The target is the FCD domain protein from Paracoccus.

Target sequence: MSPDPSRSTDPTALLDQFEALGEISALCATLAARRAPLAEMQALEDLVNRIEEADPHAFRQASLDLHDRICRLTKNAELGGLAAGLRTRLAPLWPVWPVGDDRRQRAMHEYRALAEAICDRDEDQAAIVMRGHLRALSREVLFTAGVCPTDLV

Starting nanobody, numbered sequentially along its chain: QVQLQESGGGSVQAGGSLKLSCAASGRDLYVPRMGWFRQAPGQDREFVATISRLGSTDYADSVKGRFTISRDNAKNTGYLQMNSLKPEDTAVYYCAAKIITEEDELEYKWYWGQGTQVTVSS

All structures and outcomes here are computed, and none has been tested by experiment.

## Design 1: position 108

The edit is Y to L at position 108, in the binder's CDR3, where tyrosine rests against target R121. Computed binding is essentially unchanged, so the starting sequence remains the working design. Leucine reaches both R121 and target D120, suggesting that an aromatic ring is optional here.

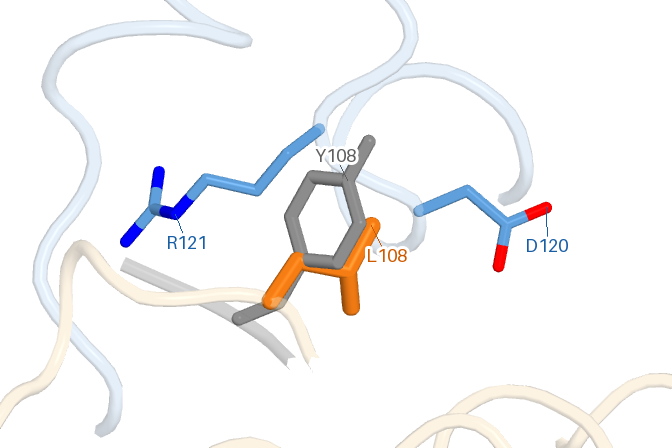
Y to L at position 108 beside D120 and R121, with the old side chain gray, the new one orange and target residues blue. The close-ups each come from a single predicted structure, whose polar contacts are dashed; a bond that most other predictions lack is treated as absent in the text.

## Design 2: positions 98 and 100

The edits are K to L at position 98 and I to V at position 100. The lysine hydrogen-bonds to the backbone of target D120, and the isoleucine lies against target L38, M41 and R121. The pair is predicted to impair binding and is dropped. Leucine cannot make that hydrogen bond, and the shorter valine keeps only L38. Either loss could be responsible.

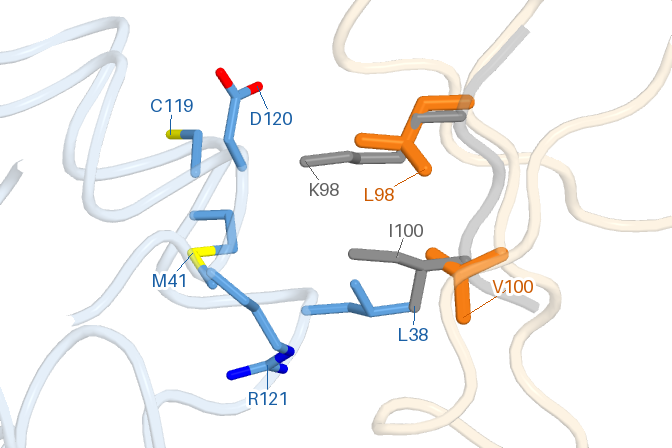
The edits at 98 and 100, with target L38, M41, D120 and R121.

## Design 3: position 52

S to G at position 52, in CDR2, removes a side chain that touches and hydrogen-bonds to target E116. Computed binding goes up, and this becomes the working design. Glycine hardly contacts E116, but binder R33 gains a salt bridge to it, and binder L54 and G55 add backbone hydrogen bonds. Removing the serine probably lets the loop settle around the glutamate, trading one interaction for several.

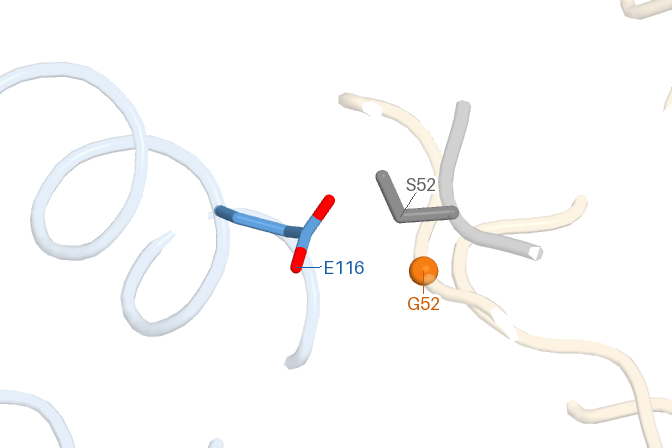
S to G at position 52, with target E116.

## Design 4: position 33

R to Y at position 33, in CDR1, replaces the arginine that forms salt bridges with target E116 and D120. The result is a large predicted loss, and arginine stays. The binder can no longer be placed reliably on the target, plausibly because a neutral ring cannot balance the two carboxylates.

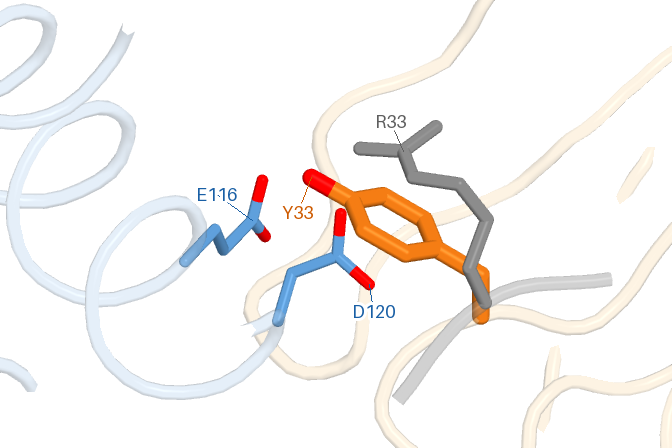
R to Y at position 33, with target E116 and D120.

## Design 5: positions 32 and 54

The edits are P to R at position 32 and L to N at position 54. Proline sits against target D120, while leucine contacts target E45, R112, A115 and E116. This is expected to be a much weaker binder and is set aside. Its placement is too uncertain to read contacts from. Losing proline's rigidity or leucine's nonpolar surface could each matter.

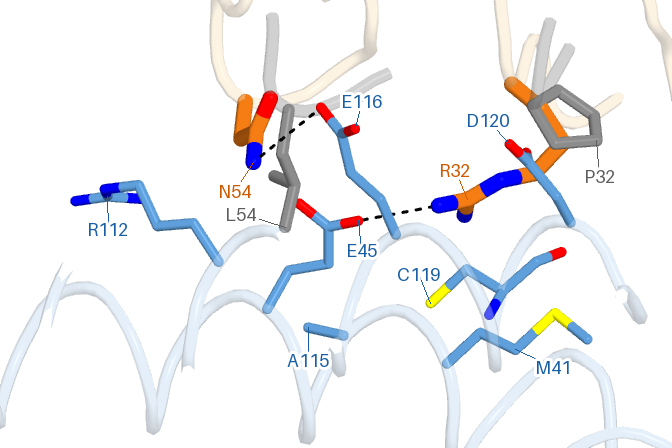
The edits at 32 and 54, with target E45, A115, E116 and D120.

## Design 6: positions 30 and 98

Y to R at position 30 comes with K to Y at position 98. The original tyrosine covers target L38, M41, Q42 and C119, and the lysine bonds to the target's D120 backbone. Computed binding falls sharply, and neither edit is kept. No dependable binding arrangement emerges. A charge on a largely nonpolar patch may be costly, as may removing the lysine.

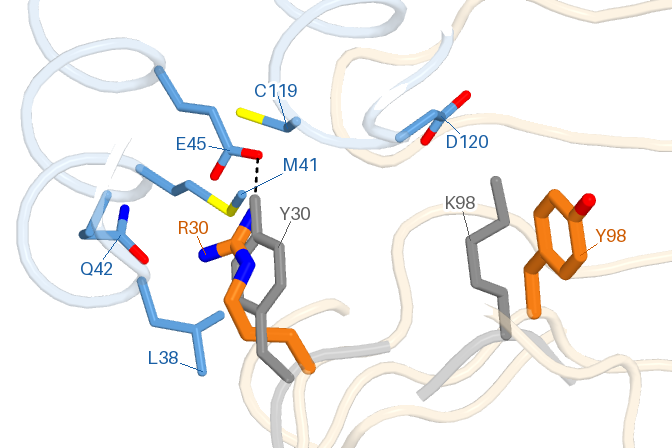
The edits at 30 and 98, with target L38, M41, C119 and D120.

## Design 7: positions 33 and 53

The edits are R to K at position 33 and R to F at position 53. The first arginine pairs with target E116 and D120, the second with target E45. Together they are predicted to impair binding severely and are discarded. The complex has no well-defined geometry. Lysine may bridge two acids less well and phenylalanine has no charge, but the effects cannot be separated.

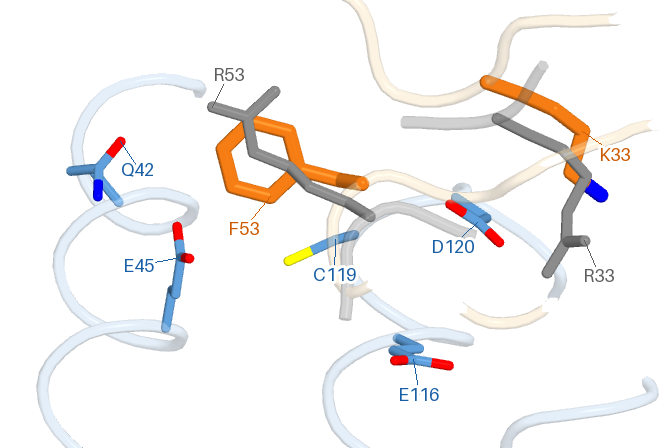
The edits at 33 and 53, with target E45, E116 and D120.

## Design 8: position 108

Y to F at position 108 takes the hydroxyl off the ring that leans on target R121. Predicted binding is about the same, and the working design keeps tyrosine. Phenylalanine preserves the contact. As with leucine, a nonpolar surface seems sufficient.

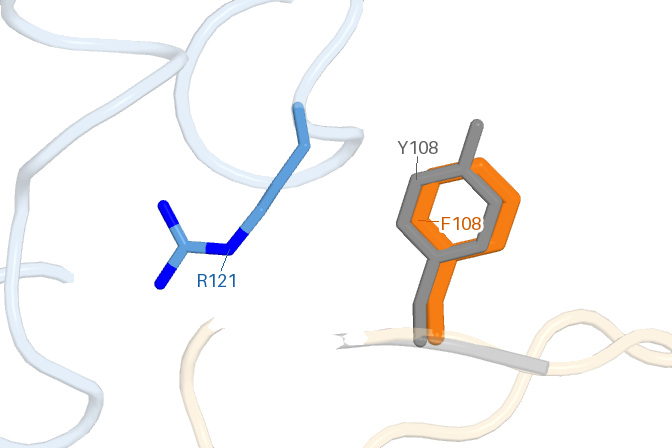
Y to F at position 108, with target R121.

## Design 9: position 107

E to N at position 107 changes a CDR3 residue with no consistent target contact. The edit is predicted to improve binding and joins the working design. Asparagine only grazes target R121, so contacts do not explain the gain. Removing a negative charge from an acidic loop may help near a partly acidic target surface.

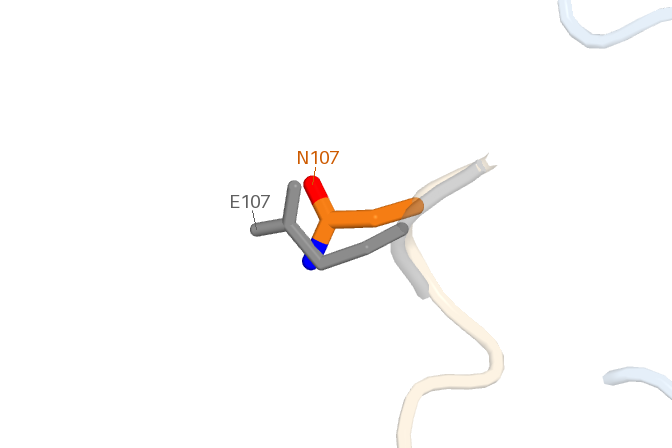
E to N at position 107, with no target residue close enough to draw.

## Design 10: positions 33 and 55

The edits are R to N at position 33 and G to D at position 55. Arginine bridges target E116 and D120, and glycine's backbone bonds to E116. Computed binding goes down steeply, so both are rejected. Asparagine loses both salt bridges, while aspartate keeps the backbone bond but puts a negative charge near E116. Both could contribute.

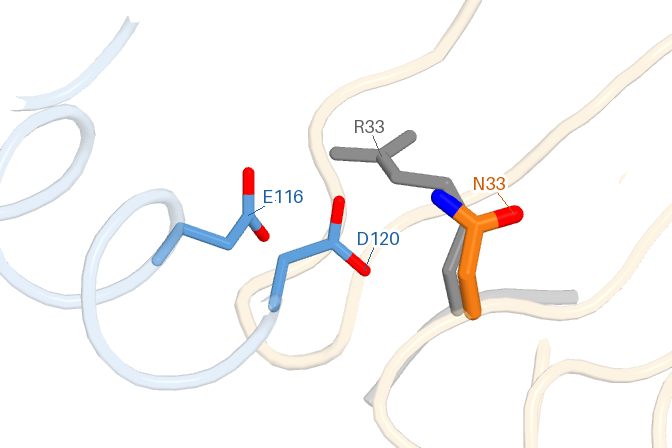
R to N at position 33, with target E116 and D120.

## Design 11: position 33

R to F at position 33 again replaces the partner of target E116 and D120. This is expected to be a weaker binder, and the edit is dropped. The ring touches D120 without pairing with either acid. Binder K98 gains a salt bridge to D120, but this apparently cannot make up for the arginine.

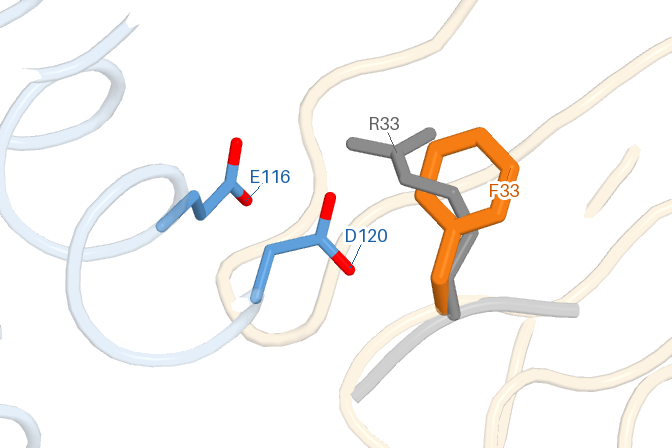
R to F at position 33, with target E116 and D120.

## Design 12: positions 52 and 100

G to A at position 52 accompanies I to V at position 100. Glycine skims target E116, and isoleucine now lightly touches target L38, M41, C119 and R121. The outcome is a predicted loss, leaving the working design as it is. Alanine presses on E116, binder R33 loses its salt bridge there, and valine makes no lasting contact. Crowding at 52 would fit the serine result, although valine may share the blame.

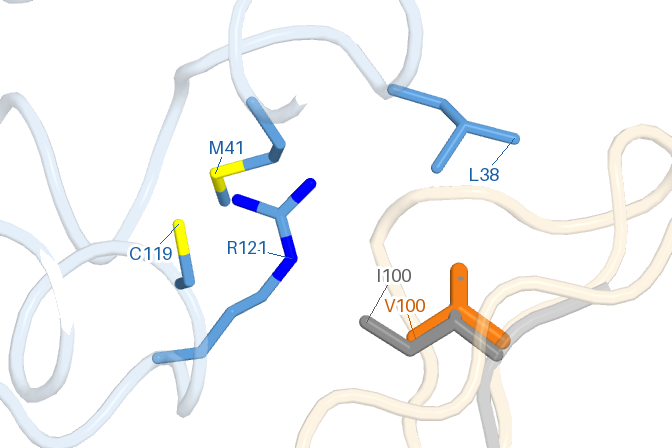
I to V at position 100, with target L38, M41, C119 and R121.

## Design 13: position 98

K to N at position 98 shortens and neutralizes the side chain that bonds to the backbone of target D120. Predicted binding drops markedly, and lysine is retained. Asparagine scarcely reaches D120 and the hydrogen bond disappears. Polarity alone seems insufficient without lysine's length or charge.

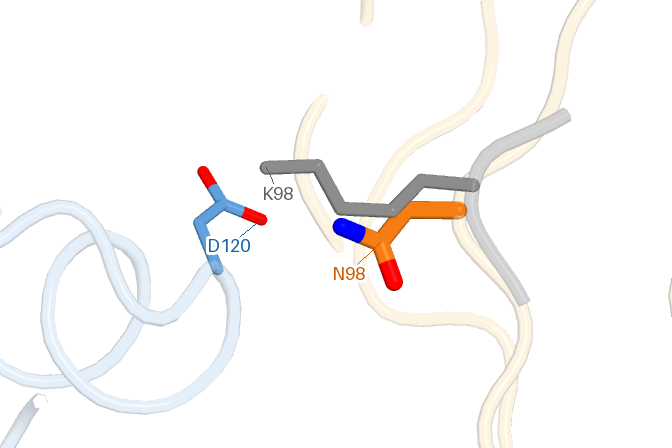
K to N at position 98, with target D120.

## Design 14: positions 100 and 105

The edits are I to F at position 100 and E to L at position 105. Isoleucine brushes target L38, M41, C119 and R121. Glutamate lies on target P37 and L38 and hydrogen-bonds with L38's backbone and with R121. A large predicted loss rules the pair out. Phenylalanine contacts M41 and R121, but leucine keeps only a nonpolar contact with L38. The missing hydrogen bonds are a likely cost, though the bulkier ring may also contribute.

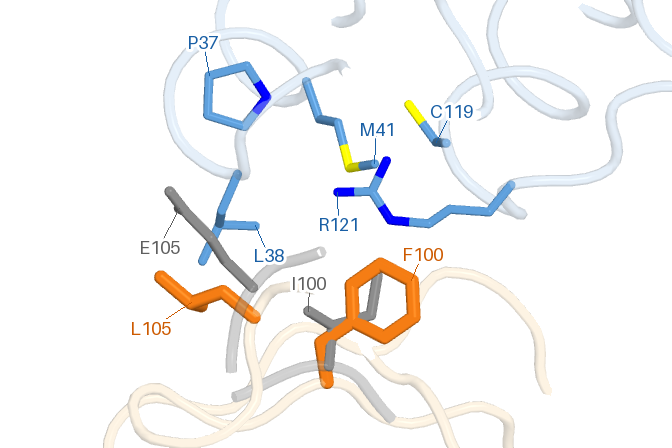
The edits at 100 and 105, with target P37, L38, M41 and R121.

## Design 15: positions 53 and 55

R to K at position 53 is combined with G to F at position 55. Arginine forms a salt bridge with target E45, and both residues bond to target E116 through their backbones. Computed binding holds roughly level, and neither edit is adopted. Lysine keeps the salt bridge and phenylalanine keeps its backbone bond, which probably explains the tolerance.

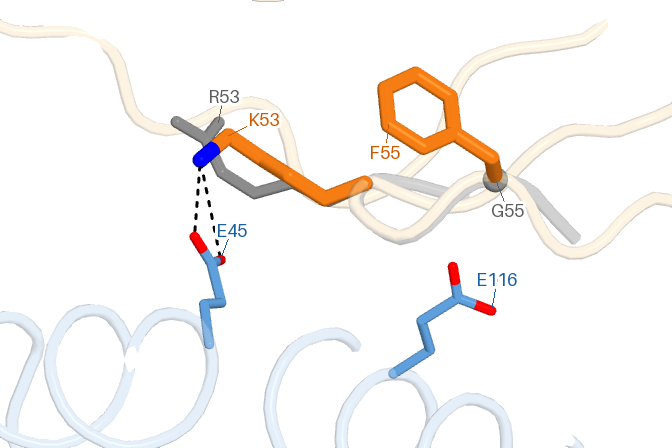
The edits at 53 and 55, with target E45 and E116.

## Design 16: position 53

R to Y at position 53 replaces the charged partner of target E45. It is predicted to impair binding greatly, so arginine remains. Tyrosine still touches E45, but the salt bridge and the backbone bond to target E116 are gone. Lysine also lost that backbone bond, which points to positive charge as the requirement.

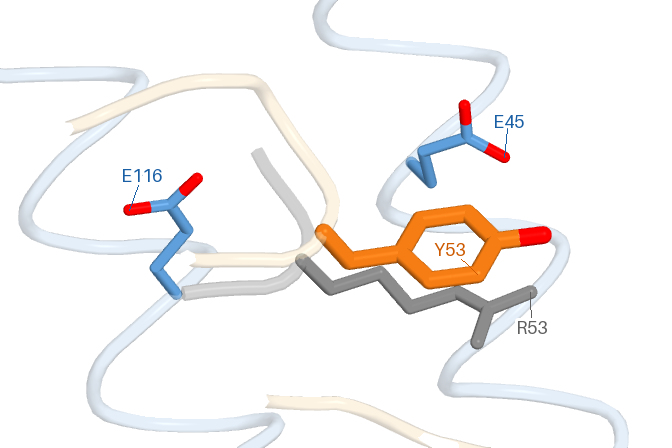
R to Y at position 53, with target E45 and E116.

## Design 17: positions 30 and 106

The edits are Y to F at position 30 and L to Y at position 106. Tyrosine covers target L38, M41, Q42 and C119, while leucine only brushes target R34, R35, A36 and R121. This is expected to be a stronger binder and becomes the working design. F30 keeps the same partners, Y106 lies against target R35 and P37, and binder framework residue N73 gains a hydrogen bond to target E45. Fuller packing at 106 or a less polar ring at 30 may help, but neither edit is tested alone.

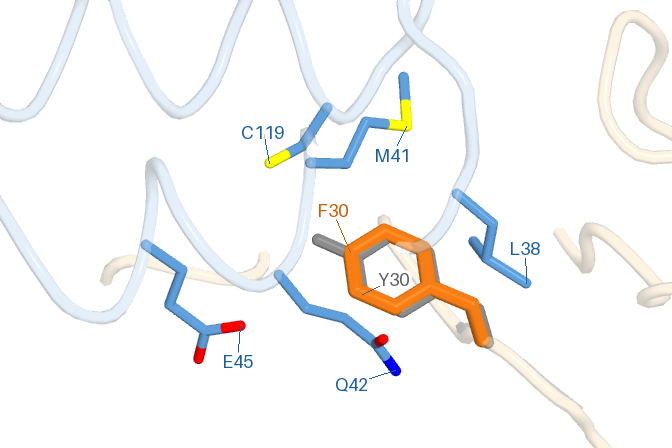
Y to F at position 30, with target L38, M41, Q42 and C119.

## Design 18: position 56

S to T at position 56 adds a methyl group to a residue whose backbone and hydroxyl both bond to target E116. There is no appreciable predicted change, and serine stays. Threonine preserves both bonds, so the extra methyl appears to matter little.

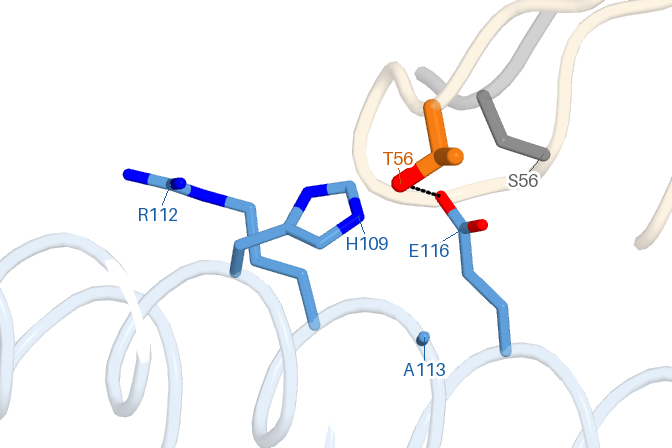
S to T at position 56, with target E116 and its neighbors.

## What the predictions favor

The best overall is design 17, expected to bind far more strongly than the start. It carries Y to F at position 30, S to G at 52, E to N at 107 and L to Y at 106.

Final sequence: QVQLQESGGGSVQAGGSLKLSCAASGRDLFVPRMGWFRQAPGQDREFVATIGRLGSTDYADSVKGRFTISRDNAKNTGYLQMNSLKPEDTAVYYCAAKIITEEDEYNYKWYWGQGTQVTVSS

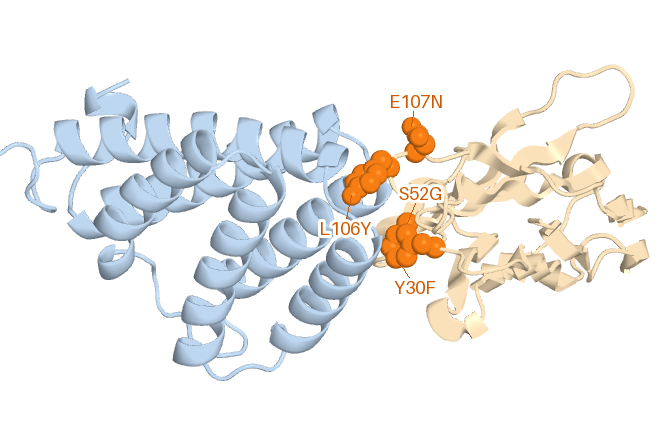
The final complex, with the target pale blue, the binder pale orange and the changed side chains as orange spheres.

The predictions favor positive side chains facing the target's acids: arginine at binder position 33 for E116 and D120, arginine or possibly lysine at 53 for E45, and lysine at 98 for the D120 backbone. Glycine at 52 appears to let CDR2 surround E116 with hydrogen bonds, including one from serine or threonine at 56.

Binder F30 and I100 supply nonpolar cover for target L38 and M41, while binder P32 and L54 pack beside the acids. In CDR3, the favored combination has hydrogen-bonding glutamate at 105, tyrosine at 106 against target R35 and P37, and neutral asparagine at 107. Position 108 accepts tyrosine, phenylalanine or leucine.

The main things to avoid are neutral replacements at 33, 53 or 98 and added bulk at 52. Changes at 32, 54, 100 and 105 also warrant caution, although their predicted losses all come from paired edits.